# Side-chain swaps in an antibody Fv against an XRE-family regulator

The target, a Bacillaceae transcriptional regulator with an XRE-family HTH domain (possibly just one domain of it): MKPNPQLLFELGNQFKRHRIHQGATQKKIADKANIEVSYLSDIERGLKNPTYDVLVRISRALGTTFFTISKAVEDEVFHNDKRK

The starting antibody Fv: VH: QVQLTESGPGLVAPSQSLSITCTVSGFSLTSSYVHWVRQPPGKGLEWLVVIWFDDNTYYNSALKSRLSISKDNSKSQVFLKMNSLQTDDTAMYYCARGLTLKYWGQGTTLTVSS VL: DIELTQSPATLSVTPGDSVSLSCRASQSIDSQLHWYQQKSHESPRLLIKYATRSLSGIPSRFSGSGSGTDFTLSINSVETEDFGMYFCQQNLGLTNTFGGGTKLEIK

Modelled complex:
Amino acid sequence: MKPNPQLLFELGNQFKRHRIHQGATQKKIADKANIEVSYLSDIERGLKNPTYDVLVRISRALGTTFFTISKAVEDEVFHNDKRK
Amino acid sequence: QVQLTESGPGLVAPSQSLSITCTVSGFSLTSSYVHWVRQPPGKGLEWLVVIWFDDNTYYNSALKSRLSISKDNSKSQVFLKMNSLQTDDTAMYYCARGLTLKYWGQGTTLTVSS
Amino acid sequence: DIELTQSPATLSVTPGDSVSLSCRASQSIDSQLHWYQQKSHESPRLLIKYATRSLSGIPSRFSGSGSGTDFTLSINSVETEDFGMYFCQQNLGLTNTFGGGTKLEIK
């Protein structure tokens, strides 16, 4: 089964939104997360399905948690209108 | 059903403070995002502020010095405060839910007049 | 910071005409552009998210296009229920911006 494109798109979107809010470059965040800048760029564009460890490192480099990022991703993709 | 309902004072004098409340139902404030957006009569929409489920807040930078948002999760209420009101703060004030603004209240009118 | 300029300010058409509404961003916002409709005395209604993705229940005559700085909302064969205000909105960062709006009115 291929990765869900909407999840990867919104994951990249949430990373980018948090980075832009700080005024940070992709290079700055990629360096802090110890990944290549081209890899972060691909992730922000929804072109990669990163490992859990990479997801946590990027989230921490952004000054947030992967819990916050992942909740925002799921809320947008699944709309949260079906559950209590 | 997701519902948002705004309530406020209706009419206030210049230089006073606004306090308006968004009461929500059909979702928990500990799991969502609530925005305030205003619209002066006959004009466009102006986004003001959002509060996230984890209490992080993000403000319209032009208005940040006069705005604050808070919430009471147990009462399902979100509060907007705005200081130093002027006549050009006269507007319909909406609350809305989501990362993209899918759910909106019906709005409450604020008139700032002497 | 990011400004959205909508044009024209007013668009007068006859039902059945096809129209395009423009939204231009002051800097690239990728596809982080959303379109809303607002009829008289109503709250805004989200039509299109992420430039091109229609929400469920939106008539197929509405479509969105563009990326980067130039975005278009197209209405193919305007119906009488479509008259009202249209706003674009960006959320590239954690804050949001609306455009000034385009009024779609009957000629």
């Amino acid at each position: 089964m291929k990765p869900n494109p909407q999840l990867l798109f919104e994951l990249g979107n949430q990373f980018k939104r948090h980075r832009i809010h700080q005024g940070a470059t992709q290079k700055k965040i990629a360096d802090k997360a110890n990944i290549e800048v081209s890899y972060l760029s691909d992730i922000e564009r929804g072109l990669k399905n990163p490992t859990y460890d990479v997801l946590v490192r990027i989230s921490r480099a952004l000054g947030t948690t992967f819990f916050t990022i992942s909740k925002a991703v799921e809320d947008e993709v699944f709309h949260n209108d079906k559950r209590k | 059903q997701v519902q948002l309902t705004e309530s406020g004072p209706g009419l206030v004098a210049p230089s006073q403070s606004l306090s308006i409340t968004c009461t929500v139902s059909g979702f928990s404030l500990t799991s969502s995002y609530v925005h305030w957006v205003r619209q002066p009569p006959g004009k466009g929409l102006e986004w003001l502020v959002v509060i996230w489920f984890d209490d992080n807040t993000y403000y319209n930078s032009a208005l940040k010095s006069r705005l604050s948002i808070s919430k009471d999760n147990s009462k399902s209420q979100v509060f907007l405060k705005m200081n130093s009101l002027q006549t050009d703060d006269t507007a319909m004030y909406y609350c809305a839910r989501g990362l993209t603004l899918k759910y909106w209240g019906q709005g409450t009118t604020l008139t700032v007049s002497s | 910071d990011i400004e959205l300029t909508q044009s024209p300010a007013t668009l007068s058409v006859t039902p059945g005409d096809s129209v395009s509404l423009s939204c231009r961003a002051s800097q690239s916002i990728d596809s982080q552009l959303h379109w809303y409709q607002q009829k008289s005395h109503e709250s805004p209604r989200l039509l299109i998210k992420y430039a091109t993705r229609s929400l469920s229940g939106i008539p197929s005559r509405f479509s969105g296009s563009g990326s980067g700085t130039d975005f278009t909302l197209s209405i193919n064969s305007v119906e009488t229920e479509d008259f009202g205000m249209y706003f674009c909105q960006q959320n590239l960062g954690l804050t949001n911006t609306f455009g000034g709006g385009t009024k779609l009115e009957i000629k």

Binder residues are marked HC for heavy chain or LC for light chain, and unmarked residues belong to the target. Numbering is sequential along each chain.

The site is mostly helical. At the start, the light chain lies along a stretch running from F9 through K16 and R17 to H21, while the heavy chain mainly covers T68, K71, A72 and the acidic pair D75 and E76. All structures and outcomes here are computed, so experiments might tell a different story. Each variant is built on and compared with the working design, the best so far.

## HC S31R, HC R97Q, LC Q32Y and LC L94N

What happens when an arginine enters CDR-H1, another leaves CDR-H3, and the light chain changes beside R17?

Prediction: The variant scores below the working design. LC Y32 keeps the hydrogen bond to N13 and adds packing, but polar LC N94 holds only R17, where leucine also reaches H18 and H21. HC R31 brings positive charge close to R83. Repulsion and lost packing may both contribute.

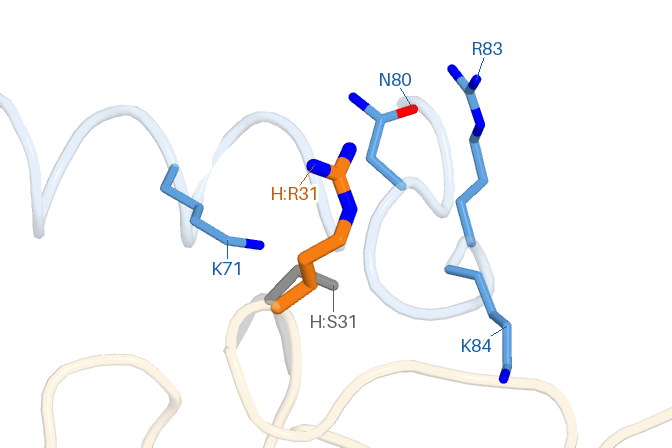
HC S31R, with the old side chain gray, the new one orange, and target K71, N80, R83 and K84 blue. These views use one predicted model apiece and draw its polar contacts as dashes; some don't hold up in repeat predictions, and the text doesn't count them.

## HC R97S and LC L94F

How does a small serine in CDR-H3 combine with an aromatic ring in CDR-L3?

Prediction: The pair is predicted to impair binding. LC F94 covers R17, H18 and H21, just as leucine does. HC S97 gives up glancing contact with H79 and N80, and HC D54 loses its hydrogen bond to T68. With other contacts appearing elsewhere, the cause is unclear.

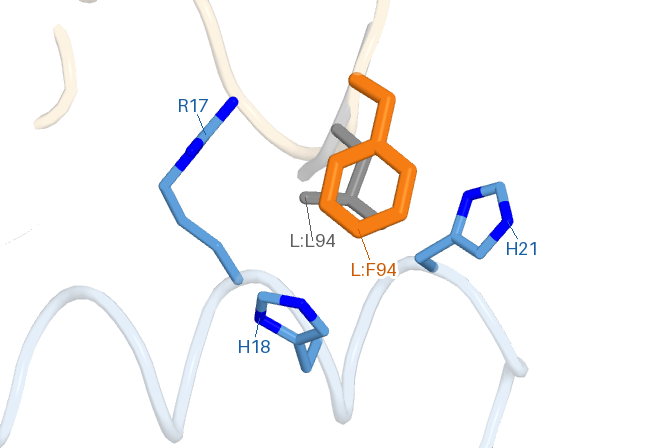
LC L94F beside target R17, H18 and H21.

## HC F53Y and LC G93Q

What follows from adding a hydroxyl to a ring and a side chain to a glycine?

Prediction: A large predicted loss follows. In the working design, HC F53 rests against T68 and K71, and LC G93 makes a backbone hydrogen bond to R17. Either spot may lack room for more atoms, but the variant cannot be placed reliably, so its contacts are unknown.

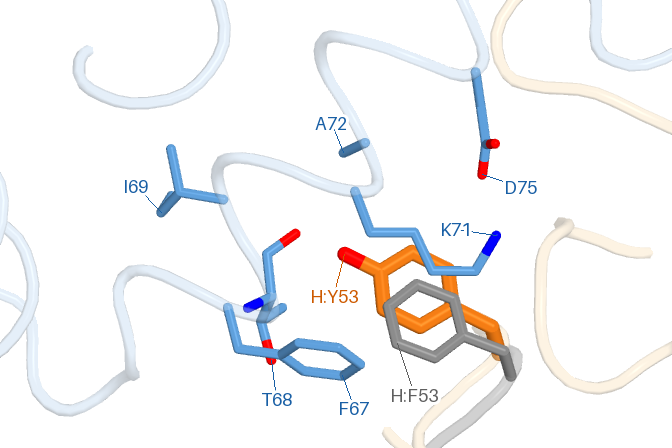
HC F53Y laid onto the earlier design's pose, near target F67, T68, K71 and A72.

## HC W52S and LC K49L

Suppose tryptophan becomes serine and a framework lysine becomes leucine: what then?

Prediction: These swaps are predicted to be damaging. HC W52 spans H18, T68 and A72, whereas serine makes no lasting contact. Leucine cannot reproduce the salt bridge from LC K49 to E76. Lost surface burial and lost charge pairing are both plausible causes.

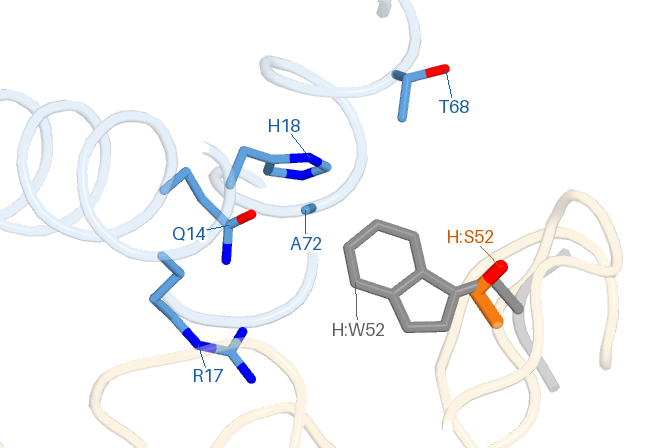
HC W52S with target Q14, R17, H18, T68 and A72.

## HC W52Q, LC Y50H, LC N91W and LC L94Q

How does the interface respond to three more polar side chains and a new tryptophan?

Prediction: It scores far below the working design. The original residues touch both sides of the site, including T68 through HC W52, E10 through LC Y50, and R17 through LC N91 and LC L94. No dependable binding arrangement emerges for the variant, and no single swap can be blamed.

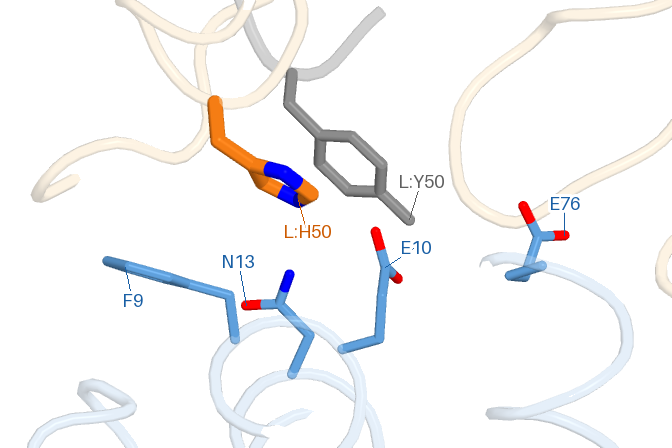
LC Y50H with target F9, E10, N13 and E76.

## LC Y50V and LC R53H

What do smaller side chains do in CDR-L2?

Prediction: Together they are predicted to impair binding severely. Both original residues lean on F9, and LC Y50 also meets E76 and hydrogen-bonds to E10. Reduced coverage of F9 is one possible reason, though the variant's position is too uncertain to tell.

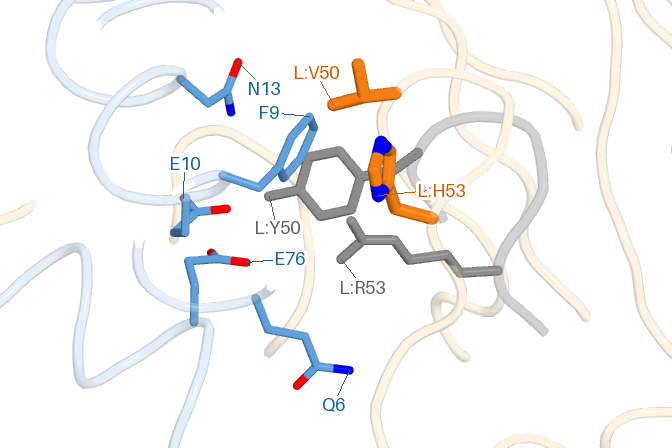
LC Y50V and LC R53H near target Q6, F9, E10, N13 and E76.

## HC G98R and LC Q32F

What comes of an arginine in place of glycine, with a phenylalanine in place of glutamine?

Prediction: The result is a predicted gain, and this becomes the working design. Where glycine has no stable contact, HC R98 lies along D75, E76 and H79 and hydrogen-bonds to the backbone of the acidic pair. LC F32 trades a hydrogen bond to N13 for packing across N13, K16 and R17. A cation probably suits the acidic patch, and a ring the long stems of lysine and arginine, but their shares cannot be separated.

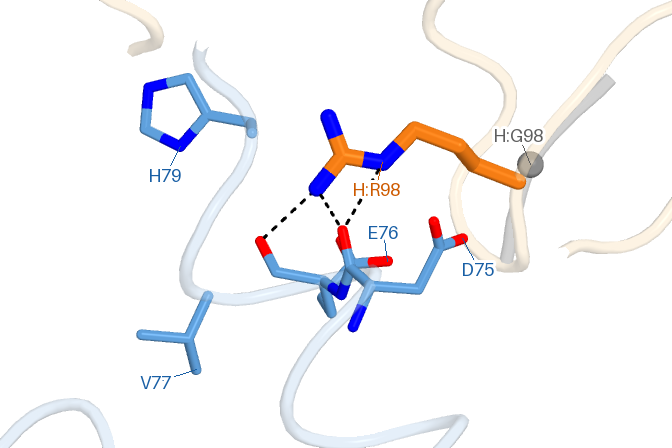
HC G98R beside target D75, E76, V77 and H79.

## HC T30P and HC L99W

How do a rigid proline and a bulky tryptophan fare?

Prediction: They score below the working design. HC P30 retains the backbone hydrogen bond to K71. HC W99 reaches R17 and E76 instead of leucine's A72, while HC Y33 and HC R98 lose their packing against D75. The large ring may be displacing its neighbors.

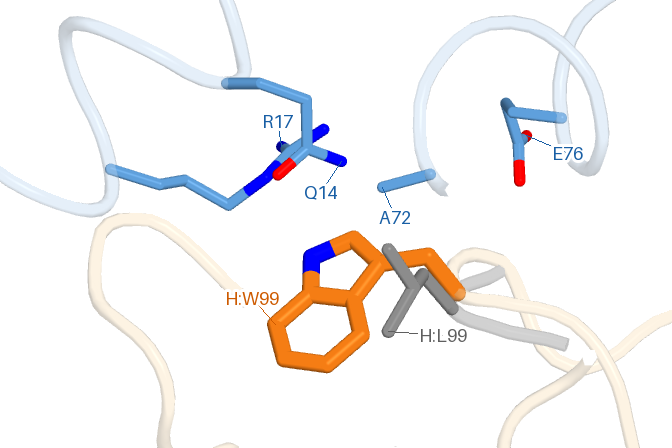
HC L99W among target Q14, R17, A72 and E76.

## HC R97I and LC Y50P

What if isoleucine replaces an arginine and proline replaces a tyrosine?

Prediction: The swaps are predicted to be tolerated, and the working design stays. The salt bridge that HC R97 now makes with D75 disappears, as do the contacts of LC Y50 with F9, E10 and N13. New hydrogen bonds from HC Y33 to D75 and HC D54 to T68 may compensate. Neither replaced residue appears indispensable here.

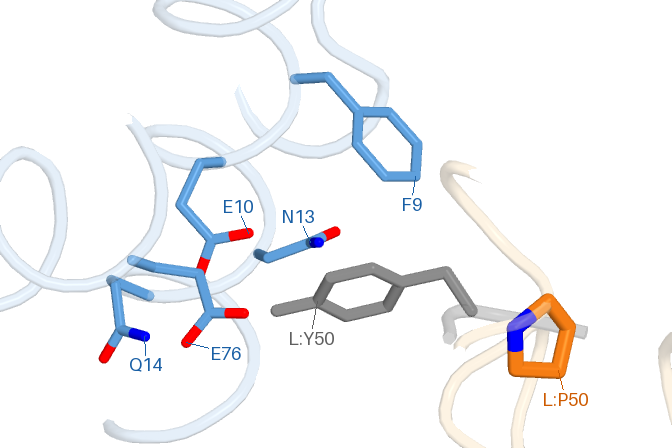
LC Y50P with target F9, E10, N13, Q14 and E76.

## HC N56K and LC L92V

Where do a lysine in CDR-H2 and a valine in CDR-L3 take the design?

Prediction: The variant scores above the working design and replaces it. HC K56 just grazes T68, where asparagine has no lasting contact. LC V92 keeps leucine's contact with I20 but leaves K16. Elsewhere, HC R97 gains a hydrogen bond to the H79 backbone while some heavy-chain packing is lost. These mixed changes do not clearly explain the result.

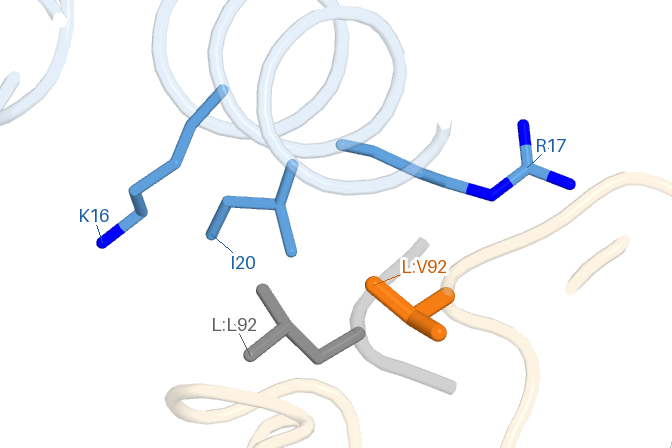
LC L92V beside target K16, R17 and I20.

## HC R98F, HC L99D, HC T100S and LC F32G

What is the effect of rewriting the middle of CDR-H3 while putting glycine into CDR-L1?

Prediction: The combination is predicted to be very damaging. HC F98 touches A72 and D75 without arginine's hydrogen bonds, and LC G32 abandons N13, K16 and R17. HC D99 forms a salt bridge with R17 and HC S100 still bonds to E76, but the binder shifts and CDR-H1 loses hydrogen bonds. The new charge pair seems unable to offset so much disruption.

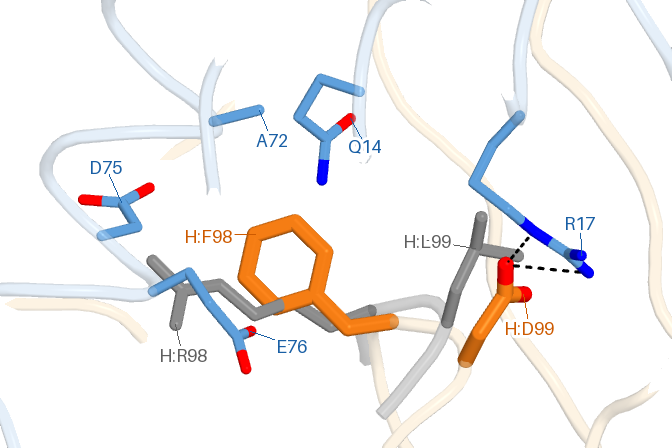
HC R98F and HC L99D, with the old binder laid onto the new pose, near target R17, A72, D75 and E76.

## HC L99I, HC T100S, HC K102Q and LC D30F

How do two conservative swaps combine with the removal of two charges?

Prediction: The set is predicted to improve binding, and all four swaps are carried forward. HC I99 settles against A72, which leucine only brushes, and HC S100 adds a backbone hydrogen bond to its bonding with E76. HC Q102 skims D81 and R83. LC F30 still covers K16 and I20, without aspartate's salt bridge to K16. A closer CDR-H3 fit may contribute, though no swap is tested alone.

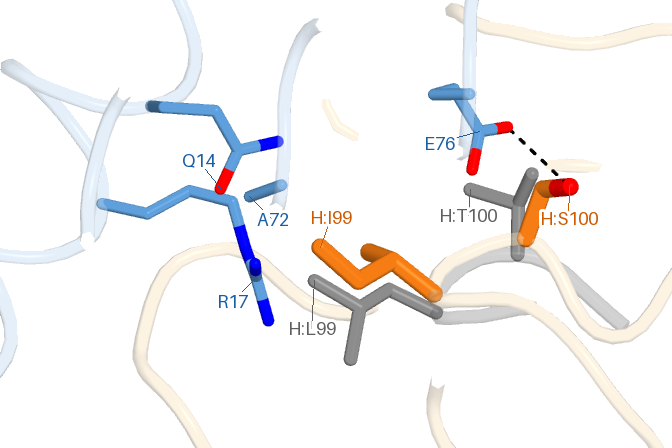
HC L99I and HC T100S with target Q14, R17, A72 and E76.

## HC S32T and HC Y58M

Does it matter if serine gains a methyl group and tyrosine becomes methionine?

Prediction: The variant scores about level with the working design, which stays. HC T32 preserves the hydrogen bond to D75, and HC M58 takes over the contact with H21. Each replacement appears to do its predecessor's job.

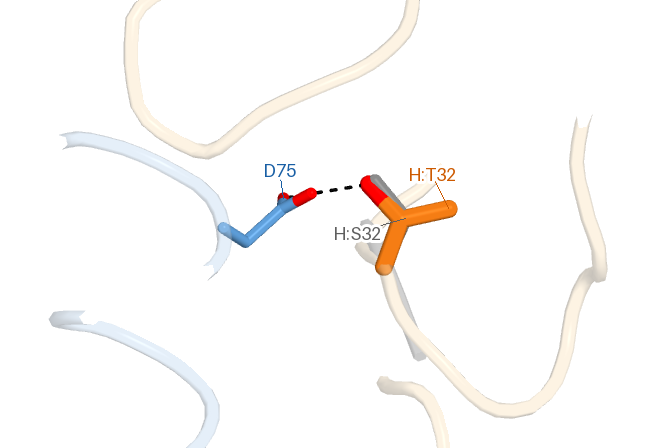
HC S32T beside target D75.

## LC F30L and LC G93R

What do leucine and arginine bring to the surface around I20?

Prediction: Predicted binding is essentially unchanged, and neither swap is kept. LC L30 holds I20 but loses K16. LC R93 retains the backbone hydrogen bond to R17 and adds contact with I20 and H21, possibly balancing that loss. Glycine is evidently not the only residue that fits there.

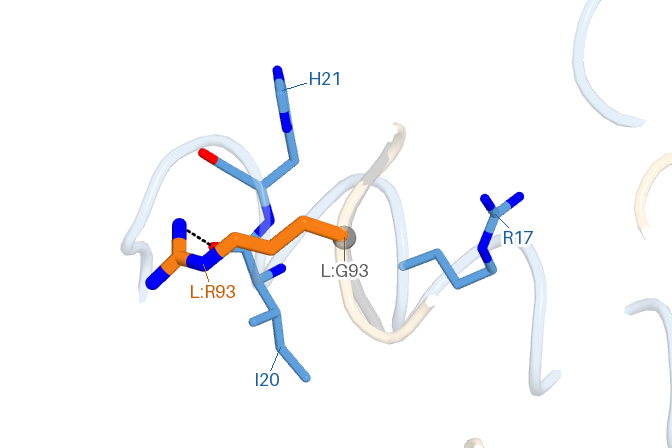
LC G93R with target R17, I20 and H21.

## HC D54G and LC F30L

And if the same leucine is paired with a glycine in CDR-H2?

Prediction: This variant scores far below the working design. HC G54 gives up only a faint contact with T68, and LC L30 now merely grazes K16 and I20. HC Y33 and HC S100 also lose interactions with A72, D75 and E76. Glycine may loosen CDR-H2, or the leucine may be costly without LC R93; the two readings remain open.

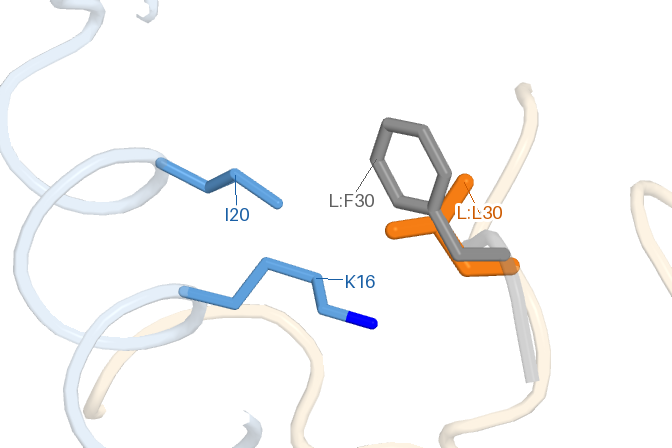
LC F30L beside target K16 and I20.

## HC R98N and LC Y50L

How does the design respond to asparagine for arginine and leucine for tyrosine?

Prediction: There is a predicted loss. HC N98 no longer reaches D75, E76 or F78, and LC L50 keeps only a light touch on E10 and N13. Since an earlier variant tolerates losing LC Y50, the missing arginine is the likelier cause.

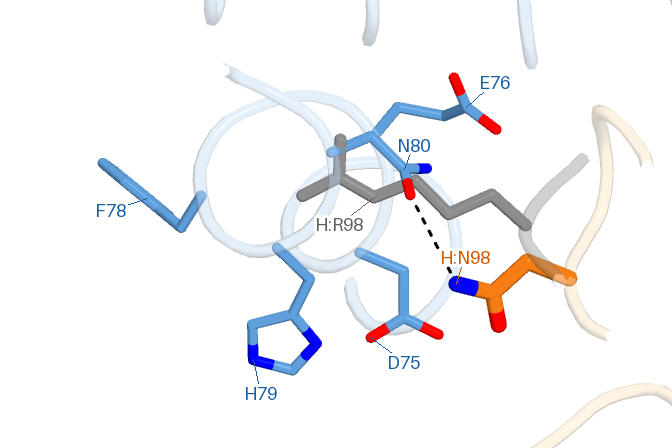
HC R98N near target D75, E76, F78, H79 and N80.

## HC R98L, HC Q102R, LC F32S and LC N91D

What happens when arginine moves along CDR-H3 and the light chain takes serine and aspartate?

Prediction: The swaps are predicted to impair binding greatly. They remove the HC R98 side chain from the acidic patch and the LC F32 ring from N13, K16 and R17, and alter LC N91, another partner of R17. Those changes may be responsible, but the modelled complex is too uncertain to show new contacts.

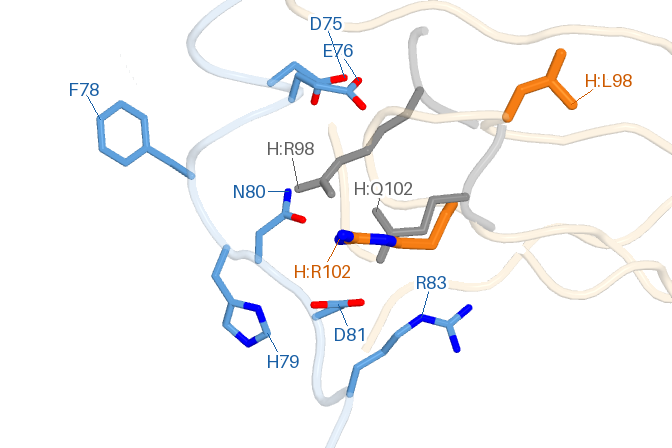
HC R98L and HC Q102R laid onto the earlier design's pose, near target D75, E76, F78, D81 and R83.

## HC Y58F and LC V92A

What results from removing a tyrosine's hydroxyl and trimming valine to alanine?

Prediction: The pair is predicted to be tolerated, leaving the working design in place. HC F58 still meets H21, suggesting that the hydroxyl is dispensable. LC A92 largely withdraws from I20, while LC F32 gains contact there and may make up for it.

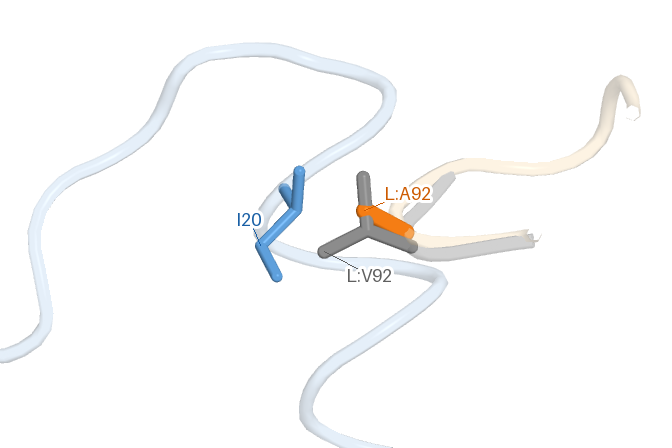
LC V92A beside target I20.

## The final design

The best design carries HC N56K, HC G98R, HC L99I, HC T100S, HC K102Q, LC D30F, LC Q32F and LC L92V. It scores far above the start, and its interface is predicted with confidence.

Its sequence: VH: QVQLTESGPGLVAPSQSLSITCTVSGFSLTSSYVHWVRQPPGKGLEWLVVIWFDDKTYYNSALKSRLSISKDNSKSQVFLKMNSLQTDDTAMYYCARRISLQYWGQGTTLTVSS VL: DIELTQSPATLSVTPGDSVSLSCRASQSIFSFLHWYQQKSHESPRLLIKYATRSLSGIPSRFSGSGSGTDFTLSINSVETEDFGMYFCQQNVGLTNTFGGGTKLEIK

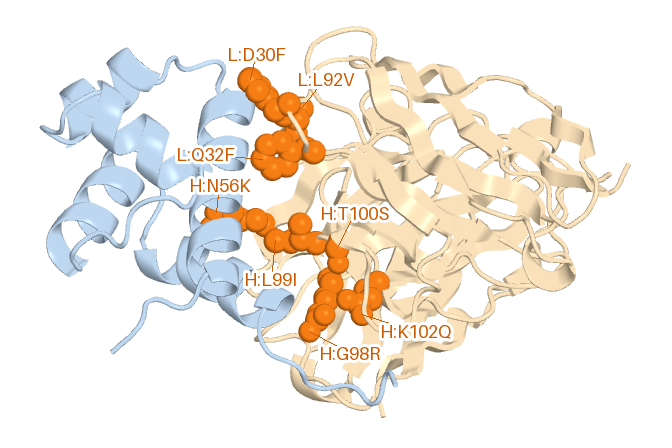
The whole final complex, with the target pale blue, the binder pale orange, and side chains that differ from the start as orange spheres.

## What does this target want from a binder?

Around D75 and E76, the predictions favor positive charge and hydrogen-bond donors: a long arginine at HC 98, supported by HC S32, HC S100 and LC K49. Beside A72, they favor a compact hydrophobic residue such as HC I99, with the aromatic HC Y33, HC W52 and HC F53 covering the surface from F67 to D75.

Along N13 to H21, they favor nonpolar cover from LC F30, LC F32, LC V92 and LC L94, while the CDR-L3 backbone hydrogen-bonds to R17. There is some latitude at HC 58, which accepts methionine or phenylalanine, and at HC 32, which accepts threonine.

The predictions argue against stripping away HC W52, HC R98 or LC F32, placing tryptophan or aspartate at HC 99, making LC 94 polar, or putting glycine at HC 54. Every swap here comes with at least one other, so these preferences are inferences from combinations.